# Mutating a nanobody against a DUF6625 family protein

The target is a DUF6625 family protein from Pseudomonadaceae, or possibly one domain of it.

Target sequence: MFDSRSGSVTGNPSICFVIPYFGSWPFWMPLFLESCRRNPDIDWLLFTDCGTPPDLPHNVRIEHISYVDYCTLVSERLGIDFAPDNAYKLCDIKPALGYIHEDSLQGYDFWAFGDLDVAAAKTE

The binder is a nanobody (VHH) of 114 residues, with this starting sequence: QVQLVETGGGLVQPGGSLRLSCTASGFTFSLYTMTWYRQAPGKQRELVAVINIFGHRTNYTDSVRGRFTISRDNTKNMVYLQMNSLKPEDTAVYYCNVYYSSSWGQGTQVTVSS

Predicted complex (target, then binder):
């Protein structure tokens, strides 16, 4: 575990959102990315089979993975047989995303799960 | 199989500089927080520096802050440690690793001798 006594560089807690999302990007994806760009103290890690949007903010990371391969990853990490037909079933694993992806999240003070329509921002 | 190969160590005078490199294979490097550790003779291995998967968040143990810089190149599966203003107290074997690993490379010896 990263020692929180080392803290974040600027005094704000470091946060990484983890969002598995499959199918096709919603039409508001550019708005979501703009919200991410306006919040450079937050990082977003997306796992997806969608294409890479143009002009991706440097605090947004897209990892391409098929839905089947993602379900395999989940199954291996949780020790279960997770293979739903339907990406809506990904909501069932949201509380476990920090564990599933812990190797990517070391060094952050916090992680969060979220949806593409949630980009709360301190923009002023 | 995870493999970590550290290079760039050597003998250097106090105040000198060295740049360590670590080549990683056998895992998806870009999805792992990477670290440098060091172990001096007769001491426990200690954390030196940490870098996140994006490469823009770093942290350091107090004794090296301001002198050492960790960086990574996800396209080359490499992590680096630039060590400036070296002191005899920095003498150790240096290792790179993922955070919380039990598997270690050979390390690279850094010796700072007056």
């Amino acid at each position: 575990m990263f020692d929180s006594r080392s803290g974040s560089v600027t005094g704000n807690p470091s946060i990484c959102f983890v969002i598995p999302y499959f199918g096709s990007w919603p039409f508001w994806m550019p708005l979501f990315l703009e919200s991410c760009r306006r919040n450079p103290d937050i990082d977003w890690l997306l796992f997806t089979d969608c294409g890479t949007p143009p002009d991706l903010p440097h605090n947004v990371r897209i990892e391409h993975i098929s839905y089947v391969d993602y379900c395999t990853l989940v199954s291996e990490r949780l020790g279960i047989d997770f293979a739903p037909d339907n990406a809506y079933k990904l909501c069932d694993i949201k509380p476990a995303l920090g564990y599933i992806h812990e190797d990517s999240l070391q060094g952050y003070d916090f992680w969060a799960f979220g949806d593409l329509d949630v980009a709360a921002a301190k923009t002023e | 199989q995870v493999q970590l190969v550290e290079t760039g160590g050597g003998l250097v005078q106090p105040g000198g500089s060295l740049r360590l490199s670590c080549t990683a294979s056998g895992f998806t490097f870009s999805l792992y927080t990477m670290t440098w550790y060091r172990q001096a003779p007769g001491k426990q291995r200690e954390l030196v520096a940490v870098i996140n998967i994006f490469g823009h968040r770093t942290n350091y143990t107090d004794s090296v802050r301001g002198r050492f810089t960790i960086s990574r190149d996800n396209t080359k599966n490499m992590v680096y440690l630039q060590m400036n203003s070296l002191k005899p107290e920095d003498t150790a074997v240096y290792y790179c690793n993922v955070y919380y690993s039990s598997s270690w490379g050979q390390g690279t010896q850094v010796t700072v001798s007056s």

The site on the target spans strands, a helix and neighbouring loops. The strands present acidic Asp43 and Glu63, basic Arg61 and hydrophobic Leu45. The helix supplies Asp103 and Ser104, then gives way to a loop bearing Gln106 and Tyr108. The starting nanobody meets this surface mainly through its first two binding loops, CDR1 and CDR2, with a smaller share from CDR3. Residues are numbered sequentially along each chain, without an antibody numbering scheme.

All structures and binding effects here are computed rather than measured, so they may be mistaken. Each mutant is made from the running best, initially the starting design, and compared with it.

1. Consider Thr33 to Val, in the binder's CDR1. Relative to the running best, predicted affinity is lowered. Thr33 makes a backbone-to-backbone hydrogen bond with target Asp103, and it also rests against target Gln106 and hydrogen-bonds to that residue's backbone. Valine is similar in shape but has no hydroxyl, which may explain the loss, although the mutant cannot be placed reliably on the target.

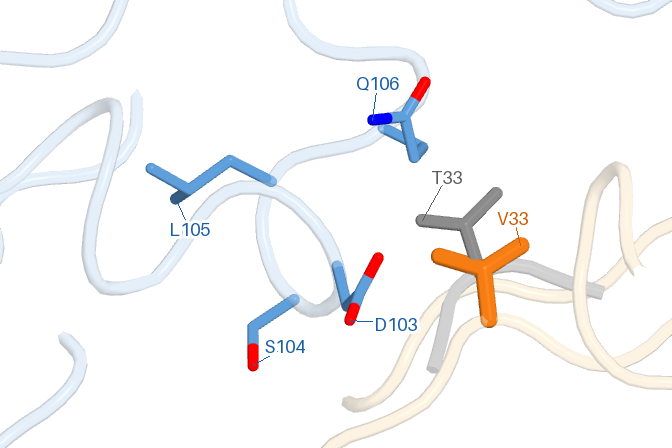
Thr33 to Val beside target Asp103 and Gln106, with the old side chain gray, the new one orange and target residues blue. Dashes in these pictures mark polar contacts in a single prediction; a bond that most other predictions lack is treated as absent in the text.

2. Now, when it comes to Val50 to Gln in CDR2, predicted binding gets better. Valine lies against target Phe2, whereas glutamine only grazes target Gly107. Elsewhere, binder Leu31 gains contact with target Phe47. The glutamine's own contact hardly explains the gain, which may reflect a small shift in how the nanobody sits. This mutant becomes the running best.

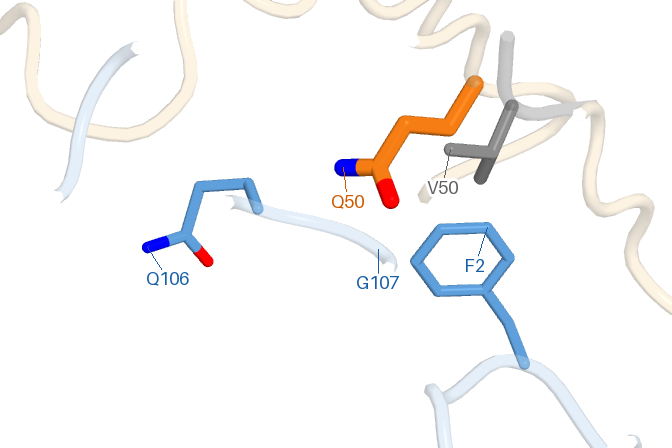
Val50 to Gln, with target Phe2, Gln106 and Gly107.

3. Carrying Arg57 to Phe in CDR2, the binder is expected to attach much less firmly. In the running best, Arg57 leans on target Ser14, and in the starting model it also forms a salt bridge with target Asp43. The mutant has no dependable bound structure, but a rigid, uncharged ring is plausibly a poor substitute for a flexible cation at this polar patch.

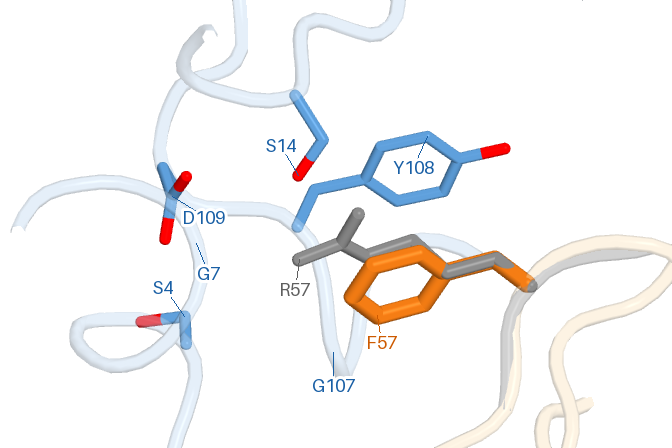
Arg57 to Phe, laid onto the earlier design's pose, near target Ser14 and Tyr108.

4. The predicted outcome of Thr33 to His in CDR1, together with Tyr100 to Lys in CDR3, is a loss of binding. His33 retains the contacts with target Gln106 but loses the backbone bond to target Asp103. Tyr100 touches and hydrogen-bonds to Gln106, while Lys100 finds no stable partner. Binder His56 gains contact with target Asn59. Either mutation could be responsible on this evidence, and neither is kept.

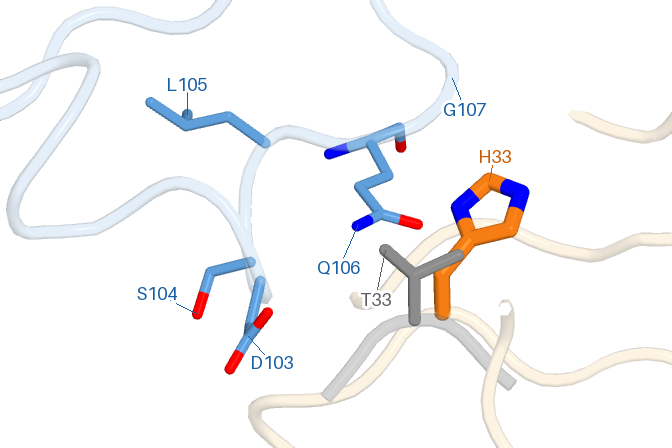
Thr33 to His, with target Asp103 through Gly107.

5. Consider Ser30 to Ile, in CDR1. Modelled affinity falls below that of the running best. Serine hydrogen-bonds to target Arg61 through both its backbone and its side chain, and isoleucine preserves only the backbone bond. The likely cost is the exchange of a useful hydroxyl for a hydrophobic group in charged surroundings.

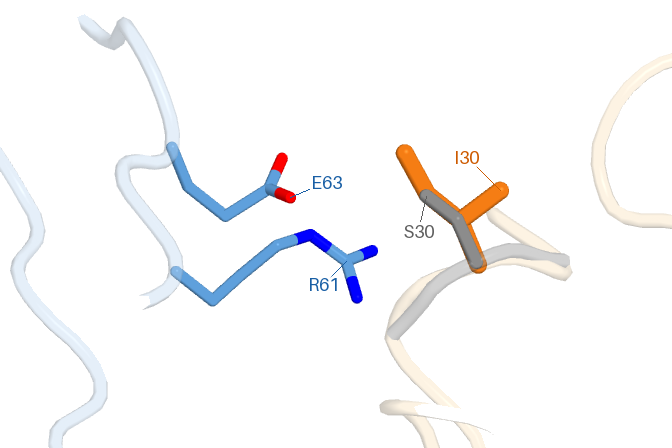
Ser30 to Ile, beside target Arg61 and Glu63.

6. When it comes to Thr33 to His alone, predicted binding gets much worse. Threonine's fit against target Asp103 and Gln106 gives way to an uncertain binding geometry, perhaps because the ring is too bulky. Mutant 4 has the same histidine yet suffers less, which suggests that its Lys100 partly compensates, even without a stable contact.

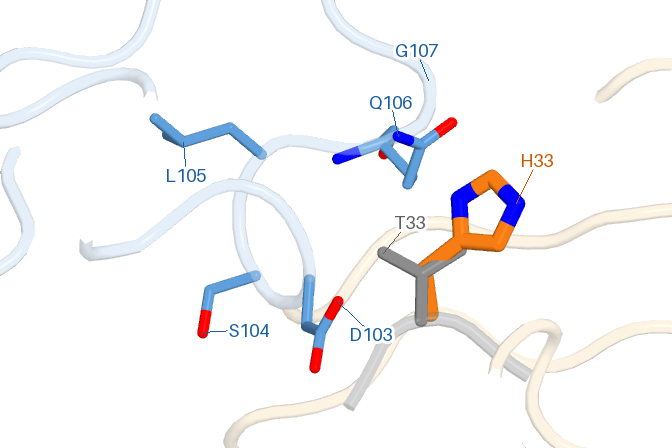
Thr33 to His, alongside target Asp103, Ser104 and Gln106.

7. Carrying Leu31 to Asn in CDR1 and Arg57 to Tyr in CDR2, the binder is predicted to hold on far less firmly. Leu31 nestles against target Phe47 and Glu63 while its backbone bonds to target Ser104, and Arg57 touches target Ser14. The mutant's placement is too uncertain to assign new contacts. Lost hydrophobic packing, lost charge or both could be to blame.

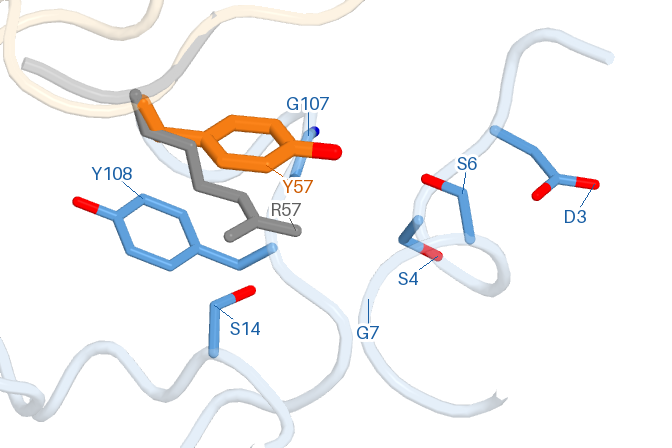
Arg57 to Tyr, laid onto the earlier design's pose, near target Ser14, Gly107 and Tyr108.

8. The computed outcome of Asn59 to Val, in the binder's CDR2, is no real change in binding. The asparagine just brushes target Gly107, and valine makes no lasting contact. There seems to be little at this position to lose, and the running best stays as it is.

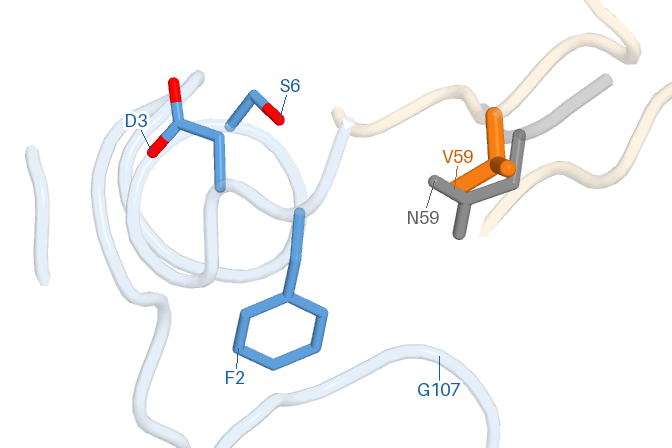
Binder Asn59 to Val, with target Phe2, Asp3, Ser6 and Gly107.

9. Consider Ser30 to Arg in CDR1, paired with Tyr99 to Lys in CDR3. Predicted affinity is raised. Arg30 keeps the backbone bond to target Arg61 and gives up serine's side-chain bond, but it reaches target Glu63, lying against it and forming a salt bridge. Lys99 touches target Gln106 as tyrosine does. Binder Asn52 and His56 also gain packing against target Tyr108 and Asn59, respectively. The salt bridge is an attractive explanation, but this comparison cannot divide the credit. Both mutations enter the running best.

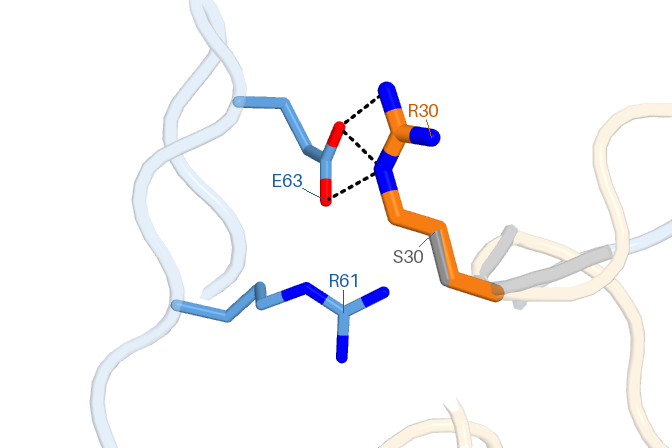
Ser30 to Arg, beside target Arg61 and Glu63.

10. Now, with Tyr100 to Arg in CDR3, modelled binding gets better. In the current running best, Tyr100 no longer has a consistent partner. Arginine rests against target Glu102 and forms salt bridges with it and with target Asp103. It also comes close to the positively charged target Arg77, but attraction to the acidic helix apparently outweighs that repulsion. Arg100 is carried forward.

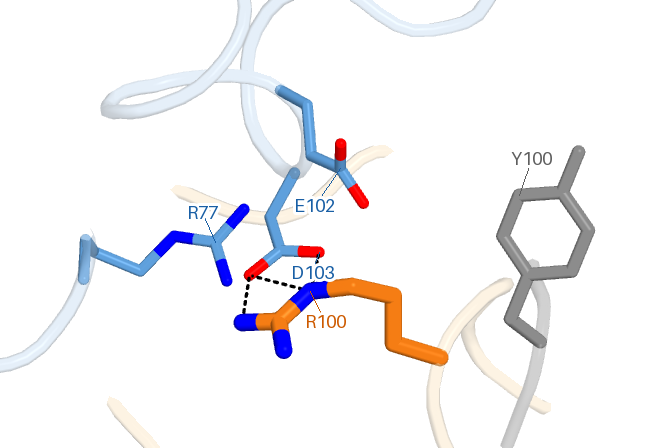
Tyr100 to Arg, with target Arg77, Glu102 and Asp103.

11. Carrying Tyr32 to Leu in CDR1, the binder is expected to attach less firmly. Tyrosine both lies against target Asp103 and hydrogen-bonds to it. Leucine maintains the contact, but its side chain cannot donate a hydrogen bond. This suggests that the acidic residue is better served by a polar partner than by hydrophobic bulk alone.

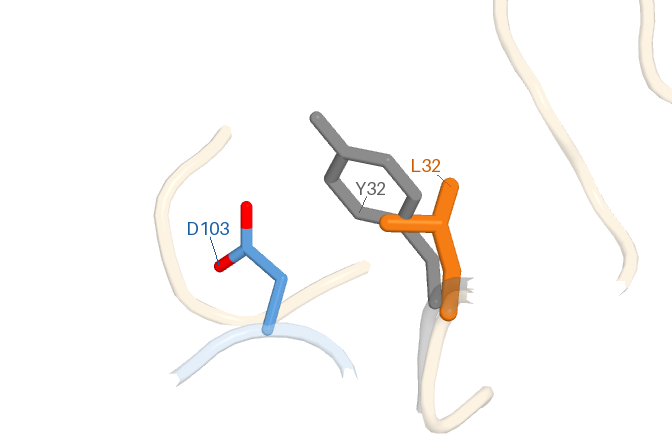
Tyr32 to Leu, next to target Asp103.

12. The predicted outcome of Arg30 to Ser with Thr33 to Ile, both in CDR1, is a large loss of binding. Ser30 recovers its side-chain bond to target Arg61 but lets go of target Glu63. Ile33 still touches target Gln106, without threonine's hydrogen bonds to the target backbone. The disturbance also spreads: binder Leu31 loses its backbone-to-backbone bond with target Ser104, binder Tyr32 its bond to target Asp103, and binder Arg100 its packing against target Glu102. Together, the mutations seem to loosen the hold on the helix.

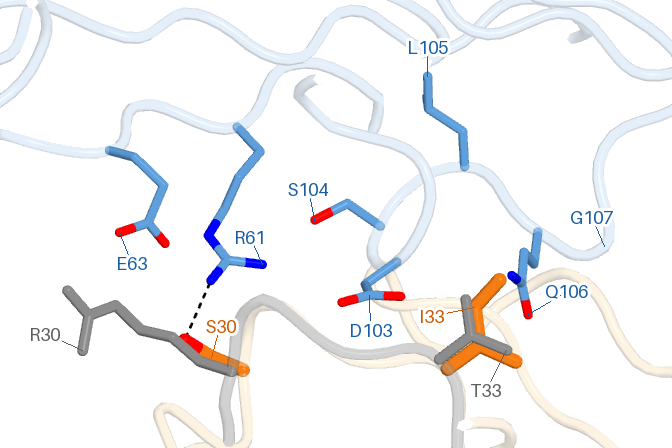
Arg30 to Ser and Thr33 to Ile, with target Arg61, Glu63, Asp103 and Gln106.

13. Consider Leu31 to Gln in CDR1, along with His56 to Lys in CDR2. Computed affinity is lowered. Gln31 leaves target Phe47, adds a hydrogen bond to target Glu63 and preserves the backbone bonds to target Ser104. Lys56 replaces histidine's hydrogen bond to target Asp43 with a salt bridge. Meanwhile, target Asp103 gains packing from binder Arg100 but loses its bond to binder Tyr32. A new salt bridge evidently does not guarantee a better design, though this mutant alone cannot show which mutation is costly.

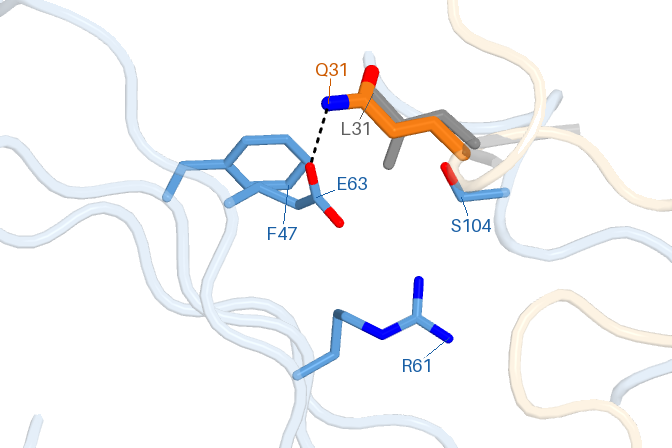
Leu31 to Gln, with target Phe47, Arg61, Glu63 and Ser104.

14. When it comes to Thr33 to Asn in CDR1 plus Gln50 to Tyr in CDR2, predicted binding gets far worse. Asn33 still bonds to the backbone of target Gln106, but loses the packing there and the backbone bond to target Asp103. Where Gln50 only skims the surface, Tyr50 presses against target Phe2 and Gly107 and bonds to the Gln106 backbone. Binder Asn52 and Arg100 lose their packing against target Tyr108 and Glu102, respectively. The altered side chains may crowd the same target loop and unsettle the wider interface.

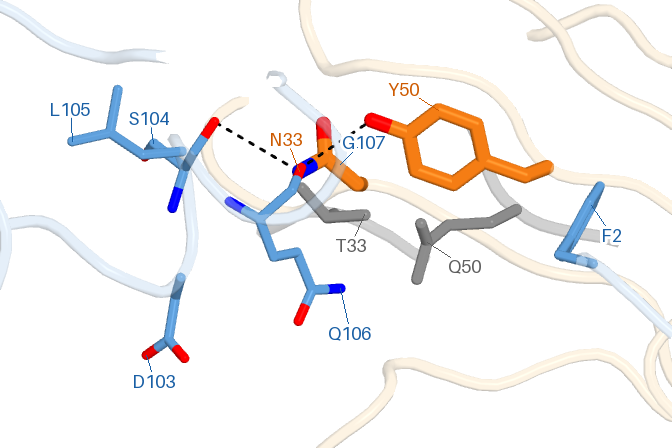
Thr33 to Asn and Gln50 to Tyr, with target Phe2, Asp103, Gln106 and Gly107.

15. Carrying Ile53 to Leu in CDR2, the binder is predicted to attach much less firmly. Both residues sit against target Leu45 and Ser104 and make a backbone hydrogen bond to target Arg61, so the contacts do not explain the result. Isoleucine branches closer to the backbone than leucine does, and that exact shape may matter here.

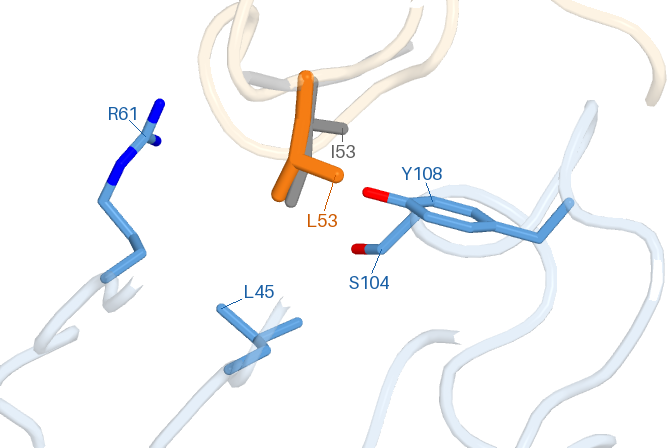
Ile53 to Leu, among target Leu45, Arg61, Ser104 and Tyr108.

16. The modelled outcome of Leu31 to Gln alone is essentially unchanged binding. Glutamine again trades contact with target Phe47 for a hydrogen bond to target Glu63, the backbone bonds to target Ser104 survive, and binder Arg100 gains packing against target Asp103. The exchange appears to be even, and Leu31 stays. This points to His56 to Lys, alone or in combination, as the likely source of the loss in mutant 13.

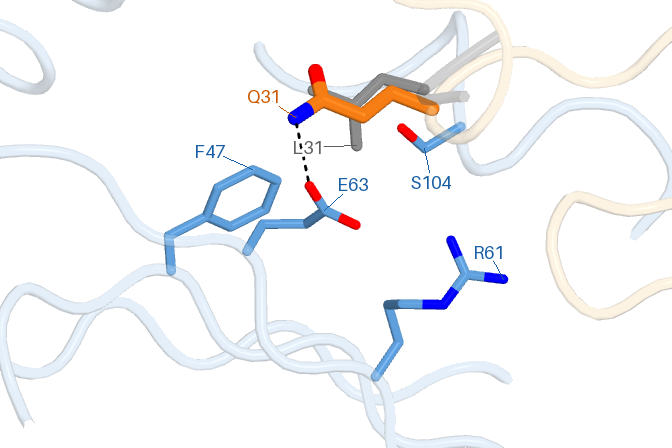
Leu31 to Gln, beside target Phe47, Glu63 and Ser104.

17. Consider Asn52 to Leu and Arg57 to Asn, both in CDR2. Predicted affinity is sharply lowered. In the running best, Asn52 touches and hydrogen-bonds to target Tyr108. Arg57 lies against target Ser14 and Tyr108, bonds to the backbone of target Asp41 and forms a salt bridge with target Asp43. No trustworthy bound arrangement emerges for the mutant. Disruption of this polar network is a reasonable explanation, with each mutation's share unknown.

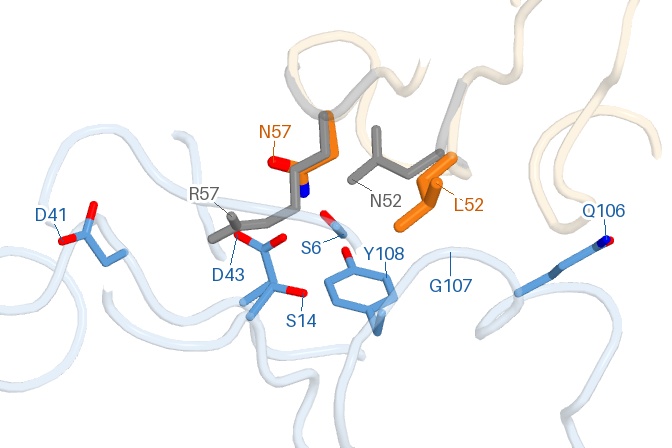
Asn52 to Leu and Arg57 to Asn, laid onto the earlier design's pose, near target Ser14, Asp41, Asp43 and Tyr108.

18. Now, with Thr33 to Ser in CDR1, computed binding gets worse. Serine preserves the contacts with target Asp103 and Gln106, and binder Gln50 even gains a hydrogen bond to the backbone of target Gly107. The contacts therefore leave the loss unexplained. Threonine's extra methyl group may fill a small space or hold the hydroxyl in position.

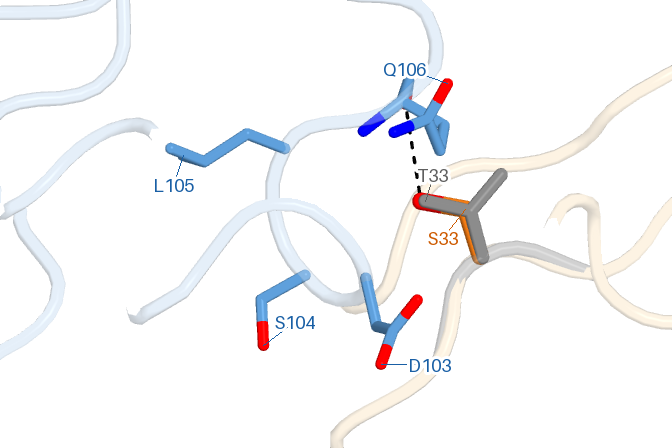
Thr33 to Ser, with target Asp103 through Gln106.

The overall best is mutant 10, which differs from the start by Ser30 to Arg, Val50 to Gln, Tyr99 to Lys and Tyr100 to Arg. It is predicted to bind far better than the starting design, with moderate confidence in the modelled interface.

Final sequence: QVQLVETGGGLVQPGGSLRLSCTASGFTFRLYTMTWYRQAPGKQRELVAQINIFGHRTNYTDSVRGRFTISRDNTKNMVYLQMNSLKPEDTAVYYCNVKRSSSWGQGTQVTVSS

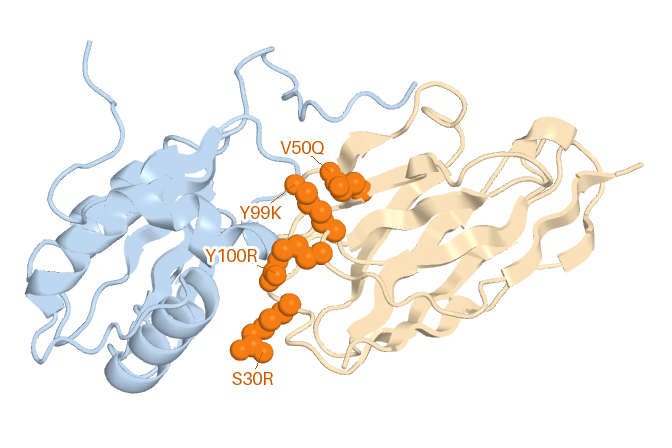
The whole final complex, with the target pale blue, the binder pale orange and the side chains that differ from the start as orange spheres.

Against this target, the predictions favor long, positively charged side chains that reach acidic residues. The clearest case is binder Arg100, facing target Glu102 and Asp103. Binder Arg30, facing target Glu63, fits the same pattern, although its gain is seen only together with Lys99. Charge is not favored everywhere, since histidine appears preferable to lysine at binder position 56.

The predictions also favor preserving the close fit of CDR1 and CDR2, which carry most of the interface. Binder position 33 calls for threonine, probably for its combination of small size, branching and a hydroxyl. Position 53 prefers isoleucine even to leucine, position 32 prefers hydrogen-bonding tyrosine to leucine, and position 50 prefers glutamine to valine. Arg57 is best retained, as is Asn52 on weaker evidence, while Phe54 lies against the target's strands but is untested. There is some freedom at position 31, which accepts glutamine, and at position 59, which accepts valine. The changes to avoid, by these predictions, are replacing Thr33 or Ile53 with even a close relative and putting hydrophobic side chains in place of the polar ones at positions 30, 32 and 57.